Designing an antibody against a Gemmatimonadota nucleotidyltransferase domain protein

The starting design is an antibody Fv, with VH and VL each numbered sequentially. It sits on helices and a loop of a nucleotidyltransferase domain-containing protein from Gemmatimonadota. All structures and outcomes here are computed, and none is measured.

Target: MEAVGTGGRRNVTASAPITGIEDRLLEKLTGVFFAYSDLDSVILFGSRATGTASPRSDIDLATRGILSRRRLGRLKLDLEDLDIPQRCDVVALEKVRHEPLKRHIKAVGVTIYRRARVRDRETGQR

Starting design: VH: EVQLLESGPGLVKPSQTLSLTCTVSGGSITDASILWSWIRQHPGKGLEWIGYINPFDFRRYNPSLKSRVAMSVDTSKNQFSLTLSSVTAADTAVYYCARFDYDDETFDIWGQGTLVTVSS VL: DIQMTQSPSSLSASVGDRVTIACRASQSIDSDLNWYQQKPGKAPKLLIYAASTLQSGVPSRFSGSGSGTDFTLTISSVRPEDFATYFCQQTYGKSLTFGQGTKVDIK

The predicted pose of the binder on its target:
């Protein structure tokens, strides 16, 4: 696992429940998330966050940061295009109005991706 | 400031594998929101996108080439690479590497291009 | 795949002329359309993205317009350095596709 910064993949440190998402699956998801500079974080919820999932269960994701409908739609398509058997269900946390869902995400949500913050003085990247 | 440079053989025999490498300088191949890309231009013709990749193996290939294309990233060398298998004369082209900015969805930086000729 | 068709294939213009190049998509691509300039022996250079947004450093005589299926690149007053081939390119689909190009010759 690797934090995104000016360095390589080994700079990413994250701890996610292994029972919810296997490492290879998380790596594939992270490859897509990494492409979105407007994506601040991704939170896993639903059965994979509560430990009640089967291997074929959907991957329920809540995003923070992406405000554009176009960009969120692109993210959904990029995830759908992954070579994985599971379906990803994506909601923008900022747009969730259903109170039971909000409480669920707050209570059981696991952050599986967080965009690393890089100081302004790094070389040819941000 | 960021510059891209293609390298590889200029002549490849039919049925062999074309292999090219793009070296990134003045910036990091791990820059966020970048997809590293290959585009080719057949003699006297237009541009054809081959594919793009990021350091975490997020990748997409042109469907017409997908069965023959592989791409990879070597972060330790700041390079990304293309292989195209089973080449024919139809694969003769100038090959460009390019940076695809996924935020603006633009090819904003291009290499100089390298001619690859497929001939007996 | 989304097919991009440019017209004309080539044109000649005198310095100071207004030049217009058309690009048509085989389906609606909203405003997800870029324009590139390529001079002989050189790589393409980005001019315009998102149909009408001028890339930094590109002269204001270049402009883009259109949405949906029909797009236009305009050079308001052609200069000698504008001799080049121009390509449109869509970013709407999963596959990225280019138009076949329009060659602009300066008399």
């Amino acid at each position: 696992m690797e934090a995104v910064g000016t360095g390589g993949r080994r700079n990413v440190t994250a701890s996610a429940p292994i029972t919810g998402i296997e490492d290879r699956l998380l790596e594939k998801l992270t490859g897509v998330f990494f492409a979105y500079s407007d994506l601040d974080s991704v939170i896993l919820f639903g059965s994979r966050a509560t430990g009640t999932a089967s291997p074929r269960s959907d991957i329920d994701l809540a995003t923070r940061g992406i405000l554009s409908r176009r960009r969120l739609g692109r993210l959904k398509l990029d995830l759908e295009d992954l070579d994985i058997p599971q379906r990803c269900d994506v909601v923008a946390l900022e747009k969730v109005r259903h109170e039971p869902l909000k409480r669920h995400i707050k209570a059981v949500g696991v952050t599986i991706y967080r965009r690393a913050r890089v100081r302004d003085r790094e070389t040819g990247q941000r | 400031e960021v510059q891209l440079l293609e390298s590889g053989p200029g002549l490849v025999k039919p049925s062999q594998t074309l292999s090219l490498t793009c070296t990134v300088s003045g910036g990091s191949i791990t820059d966020a929101s970048i997809l590293w890309s290959w585009i080719r231009q057949h003699p006297g013709k237009g541009l054809e996108w081959i594919g793009y990749i990021n350091p975490f193996d997020f990748r997409r290939y042109n469907p017409s080439l997908k069965s023959r294309v592989a791409m990879s990233v070597d972060t330790s060398k700041n390079q990304f690479s293309l292989t195209l298998s089973s080449v024919t004369a139809a694969d003769t082209a100038v090959y460009y590497c390019a940076r695809f900015d996924y935020d603006d969805e633009t090819f904003d930086i291009w290499g100089q291009g390298t001619l690859v000729t497929v001939s007996s | 795949d989304i097919q991009m068709t440019q017209s004309p294939s080539s044109l000649s213009a005198s310095v100071g002329d207004r030049v217009t190049i058309a690009c048509r998509a085989s389906q609606s691509i909203d405003s997800d359309l870029n324009w590139y300039q390529q001079k002989p022996g050189k790589a393409p250079k980005l001019l315009i993205y998102a149909a009408s947004t001028l890339q930094s450093g590109v002269p204001s005589r270049f402009s883009g317009s259109g949405s949906g299926t029909d797009f236009t690149l305009t050079i308001s007053s052609v200069r000698p350095e504008d001799f080049a081939t121009y390509f449109c390119q869509q970013t709407y689909g999963k596959s990225l596709t280019f138009g076949q190009g329009t060659k602009v010759d300066i008399k």

VH F56 and F58, in CDR-H2, lie against the target helix spanning T30 to A35. VH Y102, in CDR-H3, reaches from target A35 and Y36 across to R71, R74 and D78. Salt bridges join VH R60 to target D78 and D81, VH D103 to target R71, VL D32 to target R70, and VL K94 to target D81.

1. What does A to V at VH position 32, in CDR-H1, do? Prediction: the swap is predicted to strengthen binding. Valine keeps alanine's contact with target F34 and also reaches R115, plausibly burying more surface, although VL Y92 loses its backbone hydrogen bond to target R74. The swap is kept.

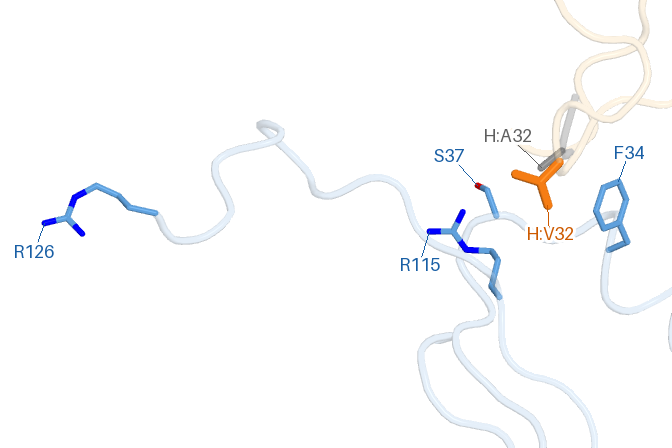
A to V at VH 32 near target F34 and R115, with the old side chain gray, the new one orange and target residues blue. Dashes in these pictures mark polar contacts in a single prediction; the description keeps to bonds found in a majority of the models.

2. How does F to L at VH position 56 fare? Prediction: predicted binding is much weaker. The ring rested on target T30, G31 and F34, and the leucine variant has no reliable pose. This design may depend on the ring's broad surface, so phenylalanine stays.

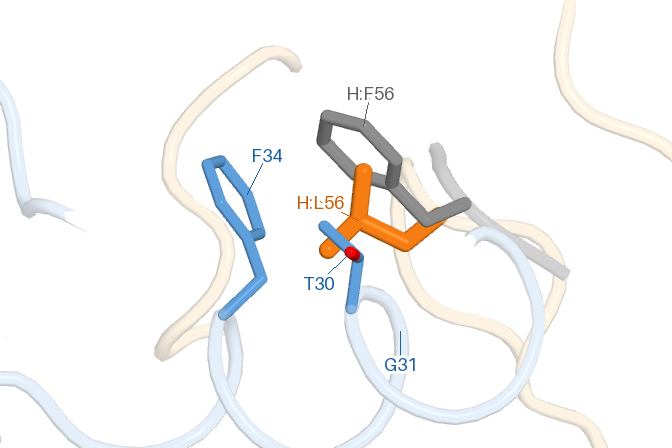
F to L at VH 56, overlaid on the earlier pose, with target T30, G31 and F34.

3. What about three VH swaps: D to S at position 31, L to F at 35 and P to A at 55? Prediction: the variant outperforms the best design so far in silico. VH F35 gains a contact with target A35, S31 only grazes target F34 as aspartate did, and A55 touches F34 less than proline. The pose moves, and VH V32 leaves target R115. All three carry forward, with no way to credit one.

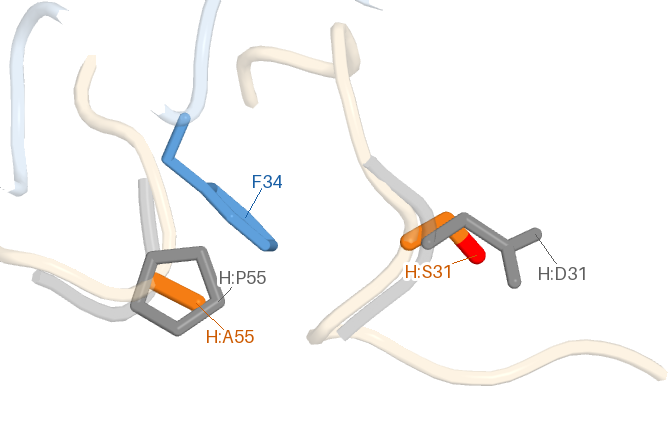
P to A at VH 55 and D to S at VH 31, beside target F34.

4. How does F to L at VH position 56 do in this setting? Prediction: it is expected to be a much weaker binder. Leucine holds target F34 but loses T30 and G31. As the binder shifts, hydrogen bonds from VH S33 to target F34 and VH N54 to target G31 break, apparently outweighing new backbone bonds from CDR-H3. Phenylalanine remains.

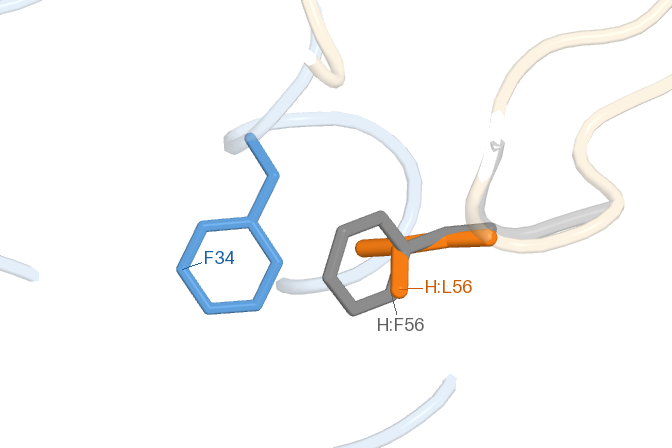
F to L at VH 56 beside target F34, with the old binder overlaid on the new pose.

5. Does T to S at VH position 30 matter? Prediction: predicted binding is about the same. Either residue only brushes target F34, so the methyl group seems to add little. Threonine stays.

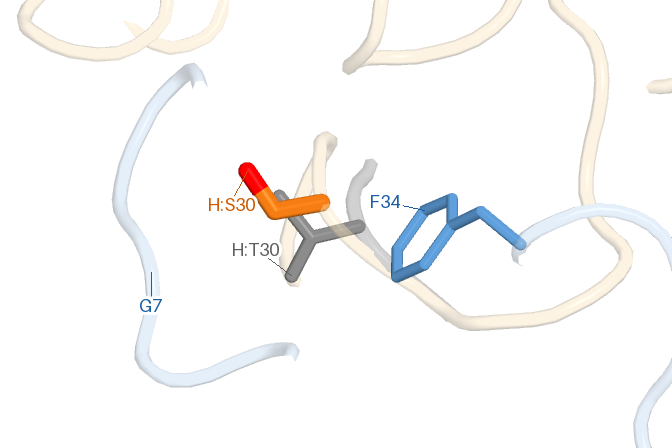
T to S at VH 30, with target G7 and F34.

6. What follows from S to G at VH position 33? Prediction: the swap is predicted to boost binding. The backbone hydrogen bond to target F34 needs no side chain and survives. Glycine may let the loop settle more comfortably: in the adjusted pose, VH A55 meets target F34 and VH Y102 hydrogen-bonds to target R71. Glycine is adopted.

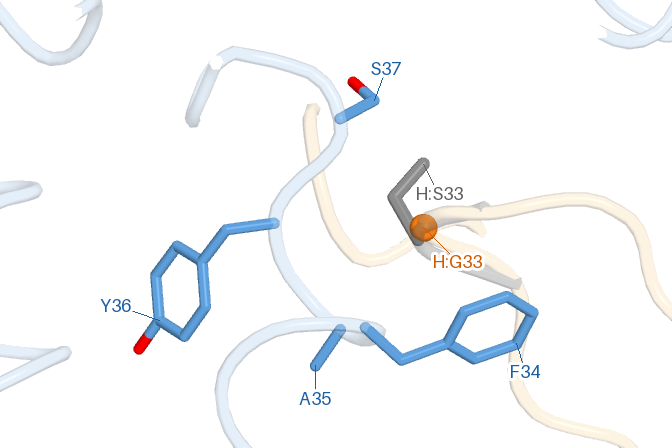
S to G at VH 33 near target F34 to S37, with the old binder overlaid on the new pose.

7. What happens in VH with S to K at position 28, F to M at 56 and D to Y at 101? Prediction: predicted binding is essentially unchanged. Methionine covers target T30 and F34 as the ring did. Lysine skims target D120 and E122, while tyrosine loses aspartate's faint contact with target R126. Effects could be small or could cancel, and none of the swaps is kept.

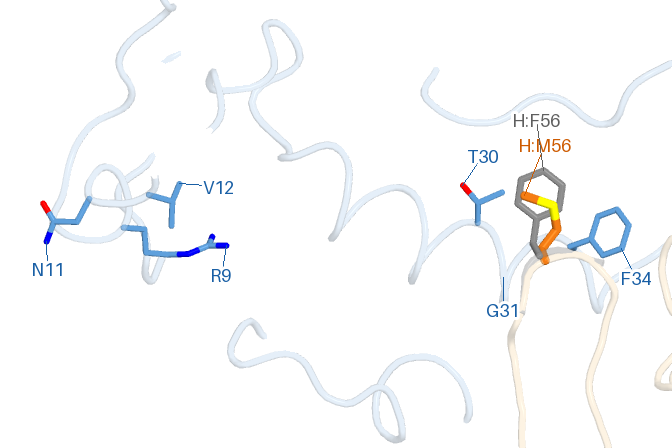
F to M at VH 56, with target T30, G31 and F34.

8. How does VH take S to D at position 31, Y to P at 102 and D to Y at 104? Prediction: the variant badly underperforms in silico. No dependable pose emerges. Proline cannot supply tyrosine's ring, hydroxyl or backbone NH, whereas VH S31 and D104 had little or no target contact. The cause cannot be isolated, and all three are dropped.

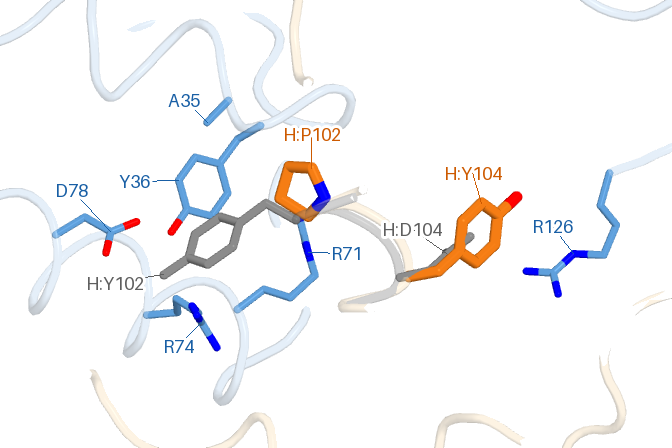
Y to P at VH 102 and D to Y at VH 104, with target A35, Y36, R74, D78 and R126.

9. What does D to E at VH position 104 change? Prediction: expected binding stays level. The charge is preserved, and neither side chain has a lasting contact with the target. Aspartate stays.

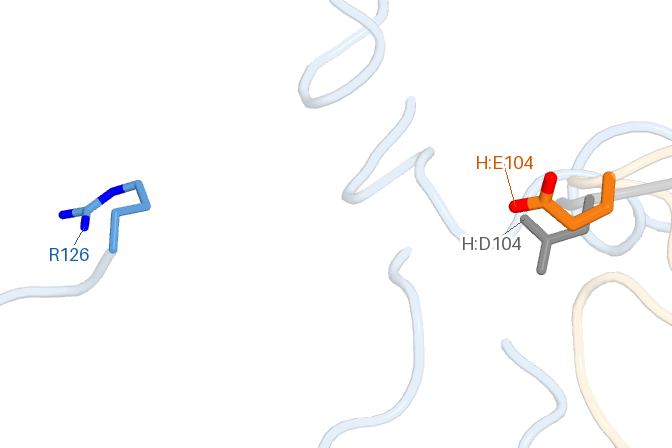
D to E at VH 104, with target R126.

10. What comes of T to V at position 30, S to R at 31 and Y to W at 102, all in VH? Prediction: together they are predicted to diminish binding sharply. Valine contacts target F34, and arginine grazes F34 and E122. Tryptophan still lies against target A35, Y36 and R74 but loses the hydrogen bonds to R71 and D78. The pose shifts, taking VH N54 and A55 off target F34. No single swap can be blamed, and none is kept.

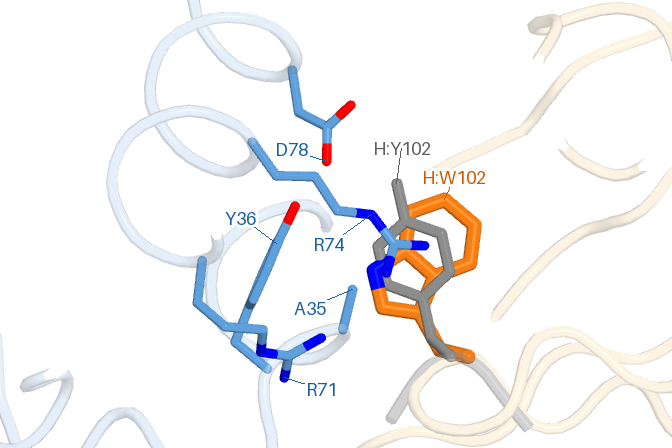
Y to W at VH 102, with target A35, Y36, R71, R74 and D78.

11. Does S to H at VH position 28 make a difference? Prediction: predicted binding holds steady. Serine has no consistent contact and histidine only skims target R119, suggesting a peripheral position. Serine remains.

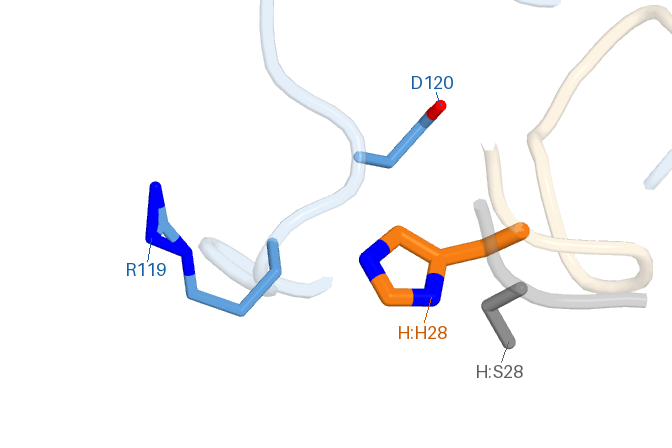
S to H at VH 28, with target R119 and D120.

12. What about D to N at VH position 103? Prediction: the variant performs about equally in silico. Aspartate hydrogen-bonds to target S37 and forms a salt bridge with R71, but sits near the like-charged D38. Asparagine has just a hydrogen bond to R71, so lost attraction and relieved repulsion may balance. Aspartate stays.

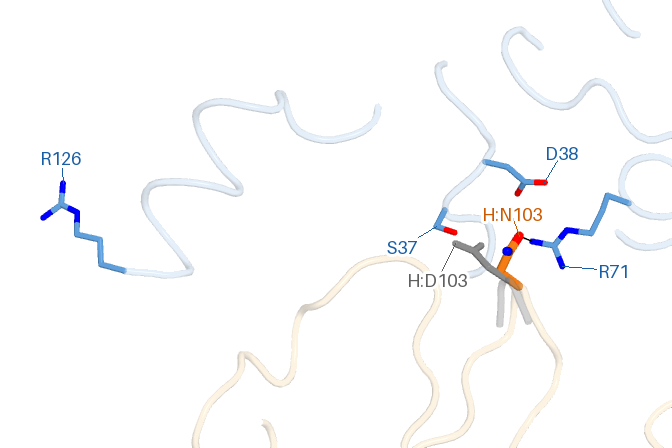
D to N at VH 103, with target S37, D38 and R71.

13. How does Y to L at VH position 102 fare? Prediction: it is predicted to weaken binding greatly. The model finds no convincing pose. Leucine lacks both the flat ring that lay against target A35, Y36 and R74 and a hydroxyl for D78, a combination this site seems to need. Tyrosine is retained.

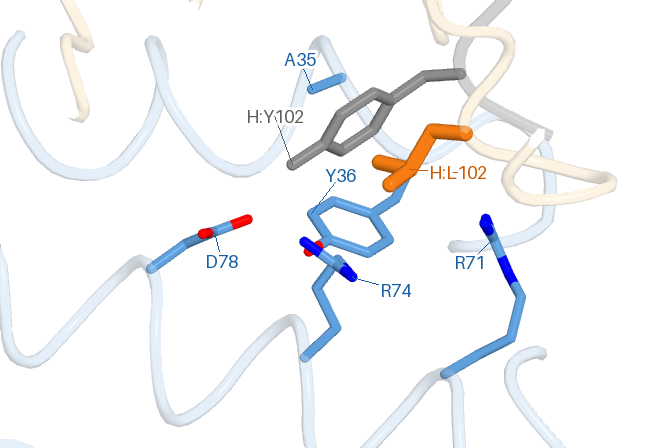
Y to L at VH 102, with target A35, Y36, R74 and D78.

14. What does K to G at VL position 94, in CDR-L3, do? Prediction: predicted binding is weaker. Glycine gives up lysine's packing and salt bridge with target D81. The binder shifts and VH N54 and A55 leave target F34, suggesting that lysine helps steady the whole pose. Lysine stays.

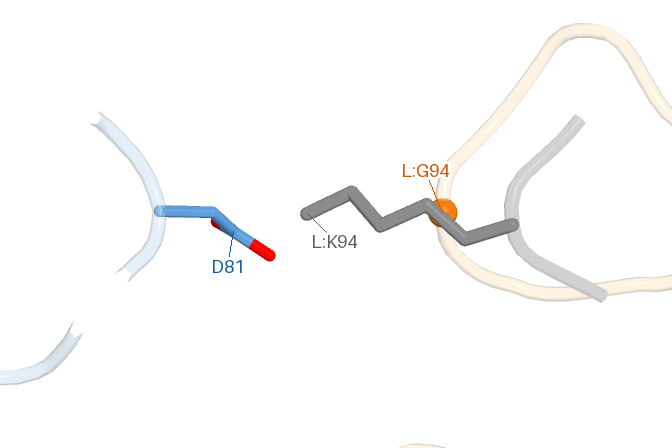
K to G at VL 94, with target D81.

15. What follows from G to T at VH position 33? Prediction: this is expected to be a far weaker binder. Threonine contacts target A35 and S37, but the backbone bond to F34 disappears, as does VH N54's bond to target G31. The branched side chain probably crowds a spot that accepts serine or glycine. Glycine stays.

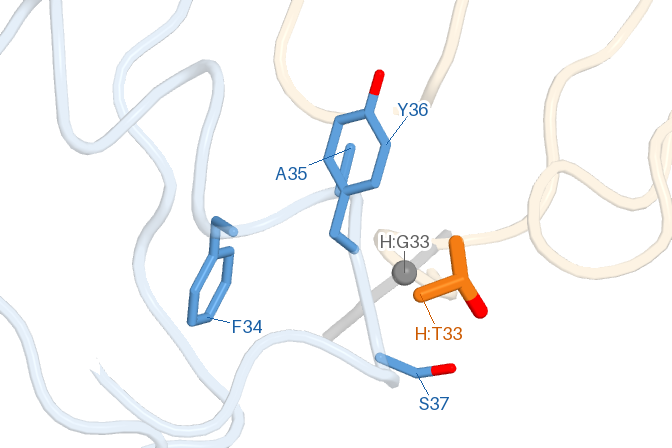
G to T at VH 33, with target F34 to S37.

16. How does F to L at VH position 56 do on the current design? Prediction: predicted binding is stronger. Leucine keeps the ring's contacts with target T30 and F34, and VL Y92 gains a backbone hydrogen bond to target R74. Only glycine at VH 33 separates this from variant 4, so it seems to allow a pose that suits leucine. The swap is kept.

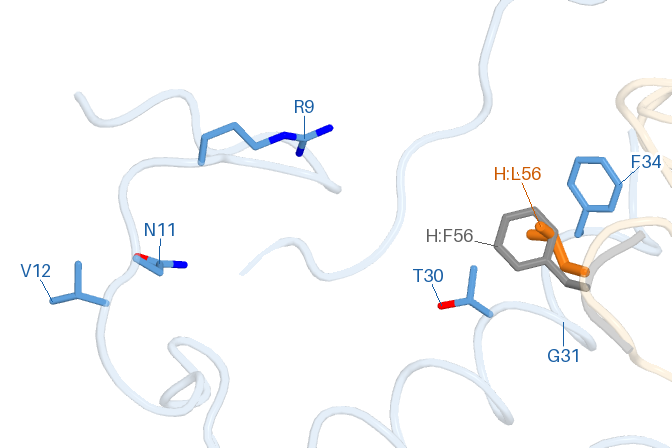
F to L at VH 56, with target T30, G31 and F34.

17. What does S to N at VH position 31 do? Prediction: it is predicted to diminish binding severely. No trustworthy pose is found. Serine only grazes target F34, so its contacts do not explain the result. Serine stays.

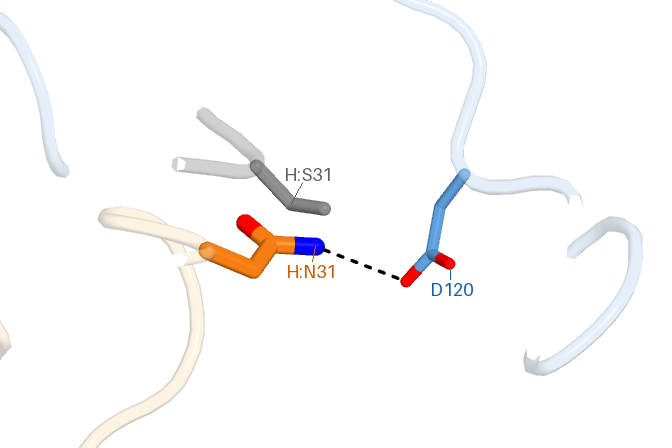
S to N at VH 31, with target D120.

The best design overall is variant 16, expected to be a much stronger binder than the start, with a confidently modelled interface. It carries VH S31, V32, G33, F35, A55 and L56.

Final design: VH: EVQLLESGPGLVKPSQTLSLTCTVSGGSITSVGIFWSWIRQHPGKGLEWIGYINALDFRRYNPSLKSRVAMSVDTSKNQFSLTLSSVTAADTAVYYCARFDYDDETFDIWGQGTLVTVSS VL: DIQMTQSPSSLSASVGDRVTIACRASQSIDSDLNWYQQKPGKAPKLLIYAASTLQSGVPSRFSGSGSGTDFTLTISSVRPEDFATYFCQQTYGKSLTFGQGTKVDIK

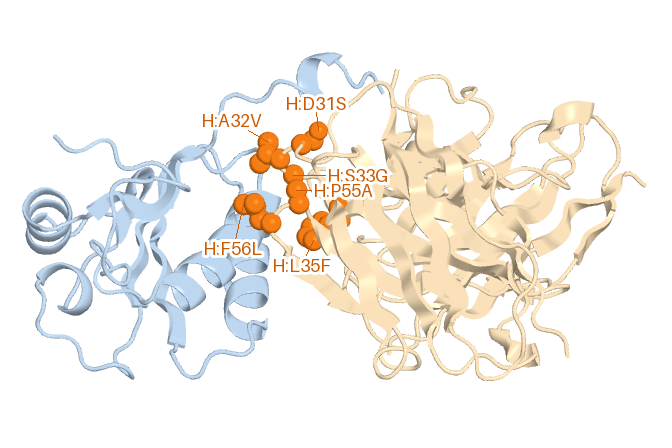
The final complex, with the target pale blue, the binder pale orange and side chains that differ from the start as orange spheres.

What does this target want? Around target F34 and A35, the predictions favor close nonpolar packing: valine at VH 32, and glycine at VH 33 with its backbone bonded to F34. VH F35 and F58 also pack here, though neither is tested alone. At VH 56, they favor leucine only once VH 33 is glycine, and phenylalanine before that.

Toward the charged helix, they favor tyrosine at VH 102, spanning target A35 to D78, and lysine at VL 94 for target D81. The final model also pairs VH R60 with target D78 and D81, and acidic binder residues with target R70, R71, R74 and R126, though the charge at VH 103 appears dispensable.

The predictions argue against replacing VH Y102, removing the VL K94 side chain, or placing threonine at VH 33 or asparagine at VH 31. The single swaps tried at VH 28, 30 and 104 make little predicted difference.